# Mutating a nanobody against a Halomicrobium SelT/SelW/SelH family protein

Target, a SelT/SelW/SelH family protein from Halomicrobium: MSTVEIEYCVPCGFRERAIEMSEAILNGCERELDELSLVMGDHGVFRVNVDGETVYDKAEDSAELDEVVRTVRSAL

Starting nanobody: QVQLQESGGGLVQAGGSLRLSCVASGRLTDDISVVWFRQAPGKERKFVAAILDTRTDYAESVKGRFTISRDNAKNTVHLQMNSLKPEDTAVYYCHSYNRLTGPGYWGKGTQVTVSS

Co-folded model of the target and the binder:
């Protein structure tokens, strides 16, 4: 089973955005995961990695939760 | 959510300076980040700088040249841009994020044009 990481920029205030993304990924993918982690970062990062491979990387927020979940599922 | 309005853009020669302002409609609390993004024509918006309370952060391409600051008495965030280069040409947007309740609104942007 796979590991998902969500890296988010702390000084950008992306914490709630990261929590919301983590809930969406768990709702869609929990049965296929060994680990989901939140990783604090900077420099505008908002990145989702599956087994070390970046599958989503956008600093600006968007209403793309369903698309990111589909992308994560496809990478598992 | 706090609404934001950008100003201070313009045309400037390379090596010059501009100071952008982002004025908030309401109080900027310690949980509210203000983030500057910029967007060159045909490109995605890119992170420039952020401020959350007293903590600042910068994209590597602007570190040392740009300074973000916050004046809570005036509910304003400034971006002081020095040593401007043609590659800094973009529309600059400020955007707020409440780290507890999520993103706020985008402004309409302010154009910065740096001529060589």
């Amino acid at each position: 089973m796979s590991t998902v990481e969500i890296e988010y920029c702390v000084p950008c205030g992306f914490r709630e955005r990261a929590i919301e993304m983590s809930e969406a990924i768990l709702n869609g993918c929990e049965r296929e995961l060994d680990e989901l982690s939140l990783v604090m970062g900077d420099h505008g990062v908002f990145r989702v990695n599956v087994d070390g491979e970046t599958v989503y990387d956008k600093a600006e927020d968007s209403a793309e939760l369903d698309e990111v979940v589909r992308t994560v599922r496809s990478a598992l | 959510q706090v609404q934001l309005q950008e100003s201070g853009g313009g045309l400037v020669q390379a090596g010059g300076s501009l100071r952008l302002s982002c004025v908030a409609s309401g109080r900027l609390t310690d949980d509210i980040s203000v983030v500057w993004f910029r967007q060159a024509p045909g490109k995605e918006r890119k992170f420039v700088a952020a401020i959350l309370d007293t903590r600042t952060d910068y994209a590597e391409s602007v570190k040392g040249r740009f300074t973000i600051s916050r004046d809570n008495a005036k509910n304003t965030v400034h971006l002081q841009m020095n040593s401007l280069k043609p590659e800094d040409t973009a529309v600059y947007y400020c955007h707020s994020y409440n780290r507890l309740t999520g993103p706020g609104y985008w402004g309409k942007g302010t154009q910065v044009t740096v001529s060589s």

The site comprises target residues C9 to R17, which are mostly helical, and the loops D42–G44 and A59–D61. Nanobody S33, V35, F47 and A50 surround target C12, CDR2 covers target P11 and H43, and CDR3 runs along target G13 to E16.

Numbering is sequential along each chain, and residues below belong to the nanobody unless marked as the target's. All structures and changes in binding come from computation, with no measurement to confirm them. Each mutant is built on and compared with the baseline, the best design so far.

## L52I/R55F

L52I/R55F is predicted to diminish binding greatly. In the baseline, CDR2 residues L52 and R55 lie against target P11, and R55 also reaches target V10. Although hydrophobic replacements look reasonable for this nonpolar patch, the mutant cannot be placed reliably.

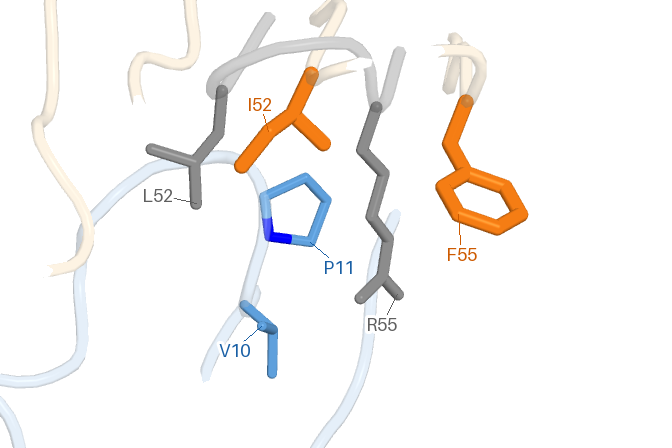
L52I/R55F beside target V10 and P11, with old side chains gray, new ones orange and target residues blue. Only one of the repeated predictions is pictured each time, with dashes for its possible hydrogen bonds; the text goes by what most predictions agree on, which may be fewer bonds.

## L52Y/P103Q

With L52Y/P103Q, predicted binding is essentially unchanged, and the baseline stays. The nanobody sits differently, yet Y52 meets target P11 as leucine did, plausibly because aromatic rings pair well with proline. Position 103 in CDR3 has no lasting contact either way.

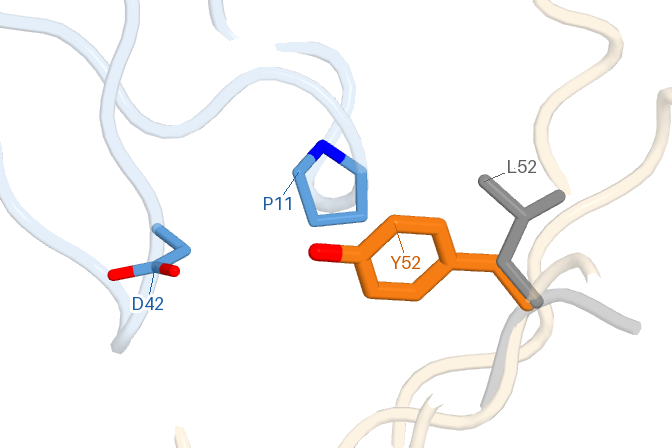
L52Y near target P11 and D42, with the old binder overlaid on the new pose.

## G102R/P103Y

The G102R/P103Y mutant is predicted to bind far more weakly. Baseline G102 only grazes target E16, and P103 has no regular partner. Two bulky residues may distort CDR3, but there is no dependable pose to check.

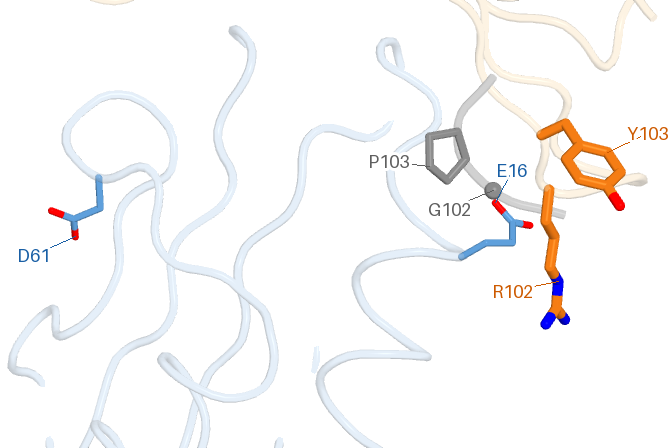
G102R/P103Y with target E16 and D61.

## S33Q/Y97F

S33Q/Y97F is predicted to destabilize the complex severely. S33 in CDR1 hydrogen-bonds to the backbone of target P11, C12 and G13, while Y97 in CDR3 rests on target G13 and F14. The mutant's placement is uncertain. Glutamine may be too long for serine's niche, though losing the tyrosine hydroxyl could also matter.

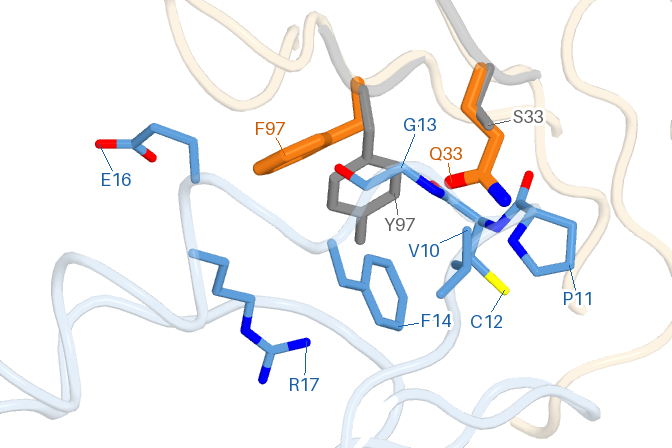
S33Q/Y97F overlaid on the earlier pose, near target P11 to F14.

## R55P/L100F

Predicted binding is weaker for R55P/L100F. F100 leans on target E16, which leucine only brushed, but P55 gives up the contacts with target V10 and P11. A phenyl ring beside a carboxylate is probably poor compensation, and proline may also strain CDR2.

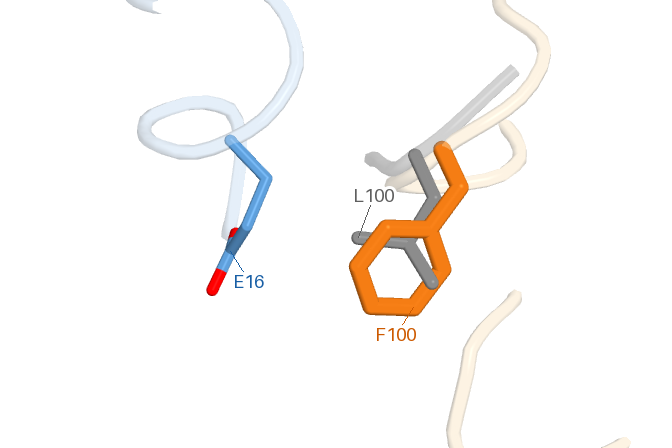
L100F beside target E16, with the old binder overlaid on the new pose.

## N98D/P103G

N98D/P103G is predicted to diminish binding sharply, and no reliable complex emerges. Baseline N98 lightly touches target G13 and E16, so aspartate might be repelled by that glutamate. Any effect of loosening the loop at position 103 cannot be separated out here.

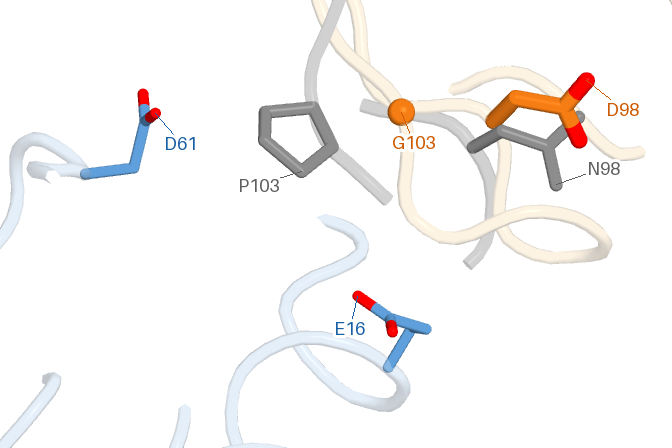
N98D/P103G overlaid on the earlier pose, with target E16 and D61.

## L52Y/D57Y

With L52Y/D57Y, the nanobody is predicted to bind more weakly. D57 in CDR2 hydrogen-bonds to both the backbone and side chain of target H43. Y57 lies against target P11 and D42 without those bonds. As the pose shifts, Y52 leaves target P11 and Y97 leaves target F14. New framework contacts with target F14 and E60 apparently fail to compensate.

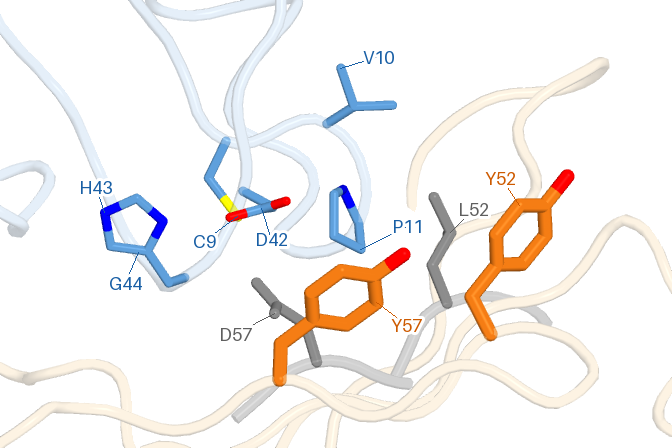
L52Y/D57Y around target P11, D42 and H43.

## D57L/Y97L

Predicted binding is much weaker with D57L/Y97L, which has no trustworthy pose. Leucine cannot reproduce D57's hydrogen bonds to target H43, nor Y97's aromatic surface against target G13 and F14. Either loss could be responsible.

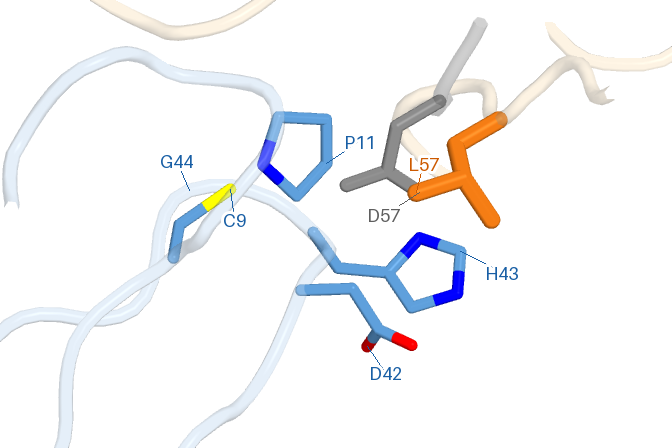
D57L near target P11, D42 and H43.

## D57V/L100V

D57V/L100V is predicted to destabilize the complex, whose geometry becomes uncertain. L100 only skims target R15 and E16, making position 57 the likelier cause. Valine removes a negative charge close to target D42, but the hydrogen bonds to target H43 seem worth more than that relief.

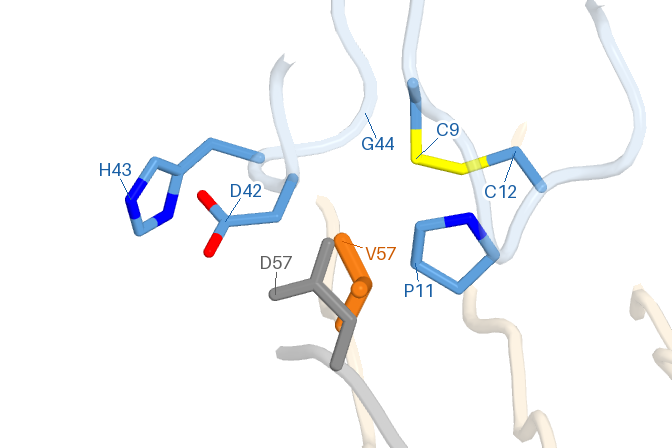
D57V with target P11, D42 and H43.

## L52I/G102N

For L52I/G102N, predicted binding is weaker. Isoleucine, branched nearer the backbone, keeps only a glancing contact with target P11 and G13. N102 hardly engages the target, and R99 loses target G13. Contacts appear with target F14, K58 and E60, but a looser central fit may outweigh them.

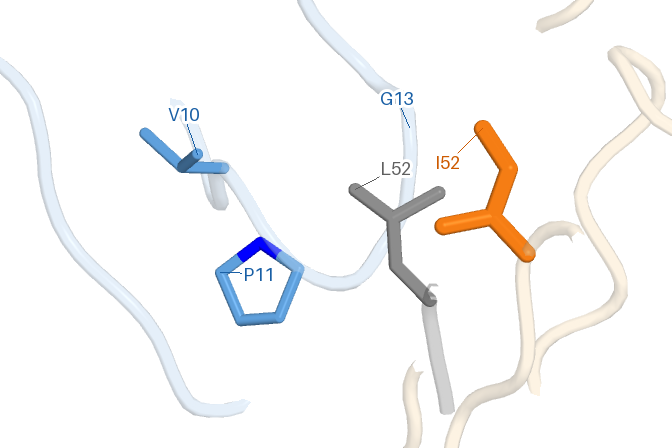
L52I beside target V10, P11 and G13.

## Y97R/G104S

Y97R/G104S is predicted to boost binding. R97 keeps tyrosine's contacts with target G13 and F14, reaches target R17, and forms salt bridges with target E16 and D61. S104 adds a hydrogen bond to target D61, where glycine had no steady partner.

Arginine seems well matched here, with a hydrocarbon stem for packing and a positive tip for the acidic residues. Both mutations may contribute, and both enter the baseline.

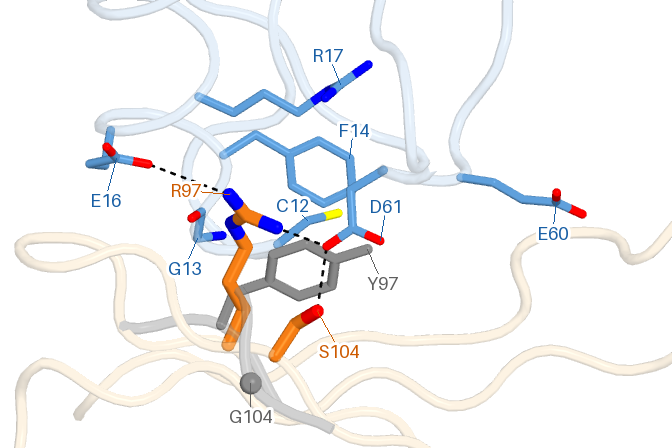
Y97R/G104S among target F14, E16, R17 and D61.

## R99S/L100R

R99S/L100R leaves predicted binding about level and is not kept. S99 preserves the contact with target G13 and the backbone hydrogen bond to target E16, which needs no particular side chain. It removes a positive charge near target R15, although R100 adds one at the same edge. Elsewhere, W106 gains target E60, while R97 loses its salt bridge to target E16 and S33 its bond to target P11. These changes may cancel.

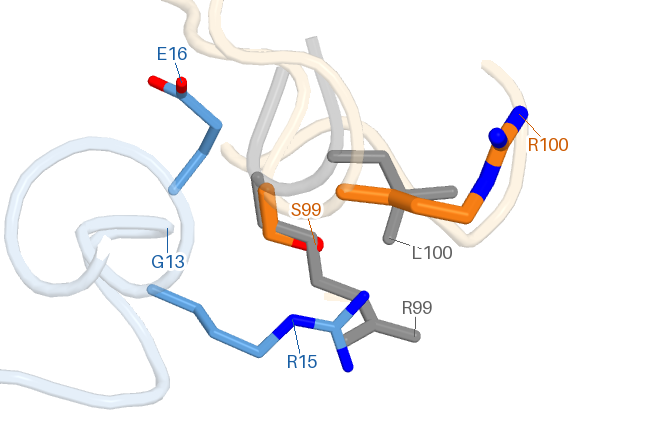
R99S/L100R with target G13, R15 and E16.

## T29D/S33G

The T29D/S33G mutant is predicted to bind more weakly. Glycine drops serine's hydrogen bonds to the backbone of target P11 and C12. L52 gains a backbone bond to target P11, but F47 loses target C12 and A50 loses target P11. Position 29 makes no steady contact before or after, though aspartate could affect CDR1 indirectly.

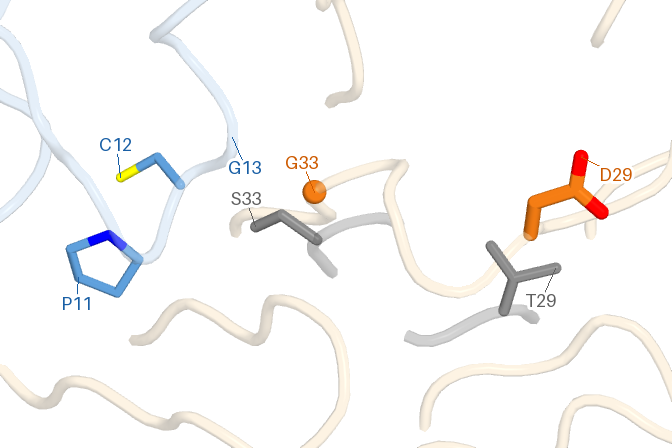
T29D/S33G with target P11, C12 and G13.

## T101Y/P103G

T101Y/P103G is predicted to stabilize the complex and joins the baseline. The contacts do not explain why: Y101 grazes target E16 just as threonine did, and position 103 still lacks a partner. P103G also appeared in the much poorer N98D/P103G, so its companion mutation or the surrounding sequence seems to matter.

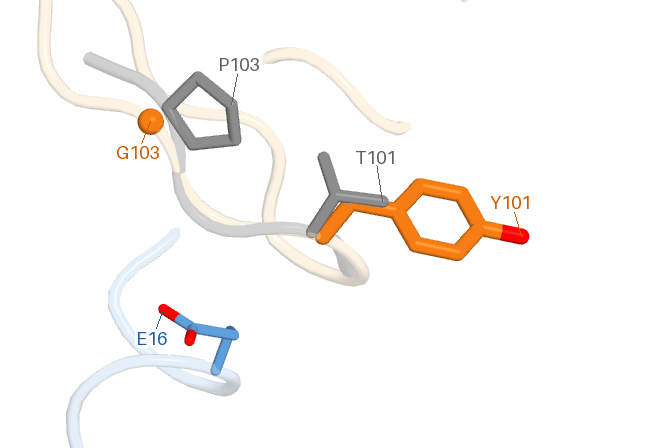
T101Y/P103G with target E16.

## I51L/L52K

Predicted binding is far weaker for I51L/L52K, and its position on the target is unresolved. Baseline L52 covers target P11, which I51 scarcely reaches. Lysine would bring a charge to that nonpolar ring, while L51 might disturb the support for CDR2.

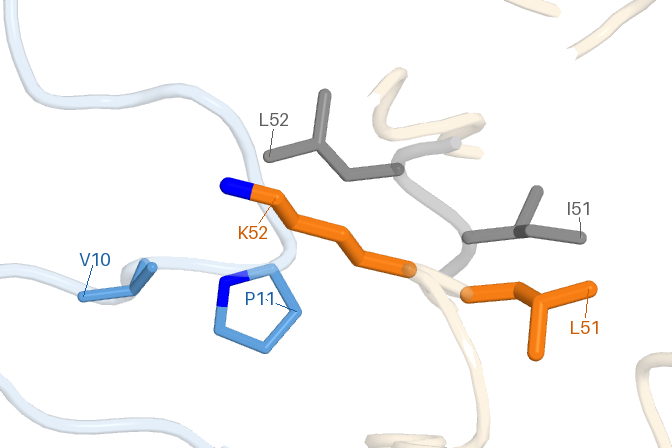
I51L/L52K near target V10 and P11.

## S33Y/I51V

S33Y/I51V is predicted to diminish binding greatly, leaving no credible pose. S33 fits closely against target C12, whereas I51 is marginal to the interface. Together with S33Q/Y97F, this suggests that position 33 has little room, although neither large residue is tested alone.

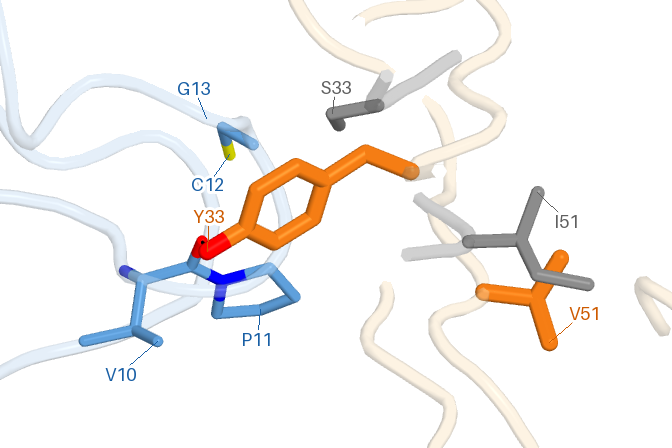
S33Y/I51V beside target V10 to G13.

## D57G/G102P

D57G/G102P is predicted to destabilize the complex markedly. G57 loses the hydrogen bonds to target H43 and retains only faint contacts. P102 settles against target E16, but R97's salt bridge to that residue disappears, as do S33's bond and R55's contact with target P11. Removing D57 again looks costly, and proline may add to the damage.

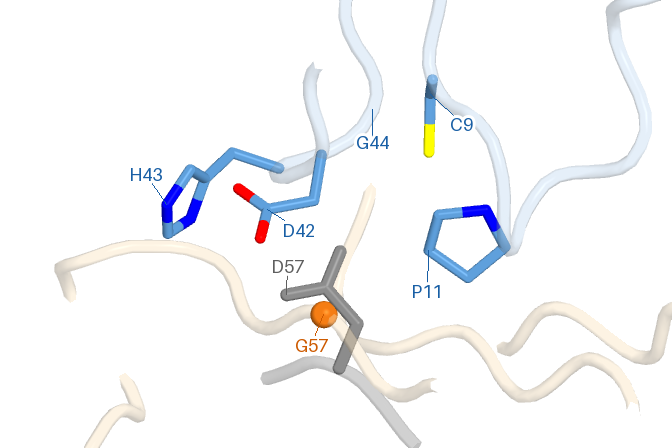
D57G near target P11, D42 and H43.

## S33G/R55I

With S33G/R55I, the nanobody is predicted to bind more tightly, and both mutations are kept. G33 gives up serine's hydrogen bonds and only brushes target P11 to G13, while I55 touches target P11 more lightly than arginine did. H95 gains a contact with target F14 as R97 loses target G13.

Smaller side chains may let the surfaces settle differently, but the contacts offer no clear explanation. Since T29D/S33G fared worse on an earlier baseline, glycine alone cannot take the credit.

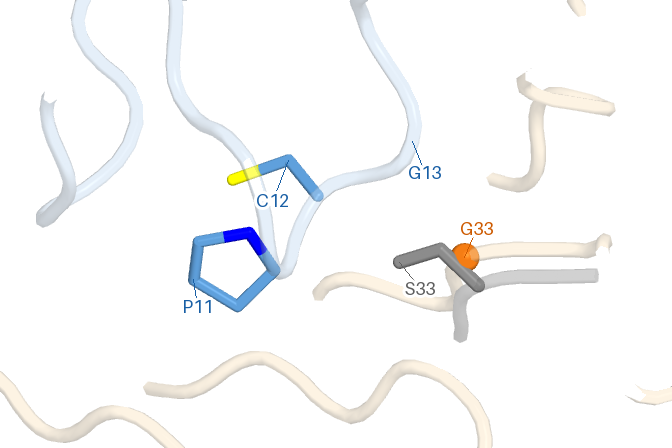
S33G beside target P11, C12 and G13.

## V35F/R97V

Predicted binding is much weaker with V35F/R97V, which cannot be positioned with confidence. Phenylalanine may crowd target C12, where V35 fits. Valine at 97 has neither the reach nor the charge for arginine's salt bridges to target E16 and D61.

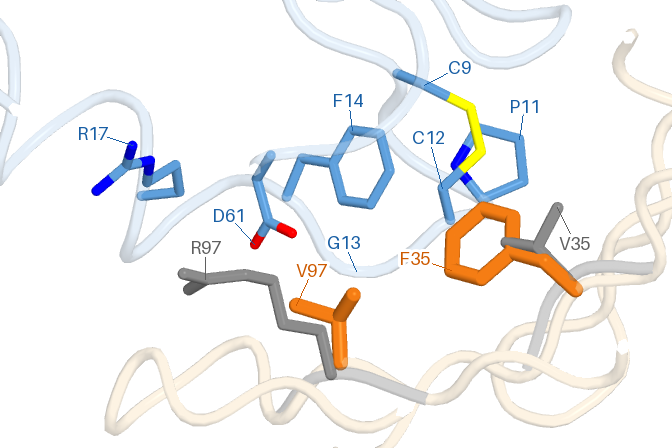
V35F/R97V overlaid on the earlier pose, near target C12, F14, R17 and D61.

## The final design

The best design carries S33G/R55I/Y97R/T101Y/P103G/G104S. It is predicted to bind far more tightly than the starting nanobody, with a confidently modelled interface.

Final sequence: QVQLQESGGGLVQAGGSLRLSCVASGRLTDDIGVVWFRQAPGKERKFVAAILDTITDYAESVKGRFTISRDNAKNTVHLQMNSLKPEDTAVYYCHSRNRLYGGSYWGKGTQVTVSS

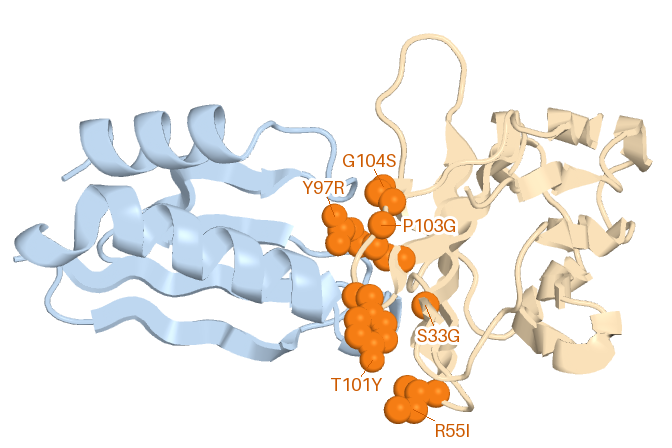
The whole final complex, with the target pale blue, the nanobody pale orange and mutated side chains as orange spheres.

## What this target wants from a binder

The predictions favor a close hydrophobic fit around target P11 and C12, supplied by V35, F47, A50 and L52, with a small residue at 33. Beside this core, they favor aspartate at 57, which joins the Y58 backbone in hydrogen-bonding to target H43. Every mutant replacing D57 fares worse, although each carries a second mutation.

In CDR3, the favored arrangement is a long, positive side chain at 97 reaching target E16 and D61, introduced together with serine at 104. The backbone at 99 bonds to target E16 with either arginine or serine present. The rings of H95, F37 and W106 complete the interface against target F14, A59 and E60, respectively.

The predictions argue against bulk at 33 or 35, lysine or isoleucine at 52, aliphatic residues at 97, aspartate at 98 and replacement of G102. Because these lessons come from paired mutations, each remains an inference that may depend on the surrounding sequence.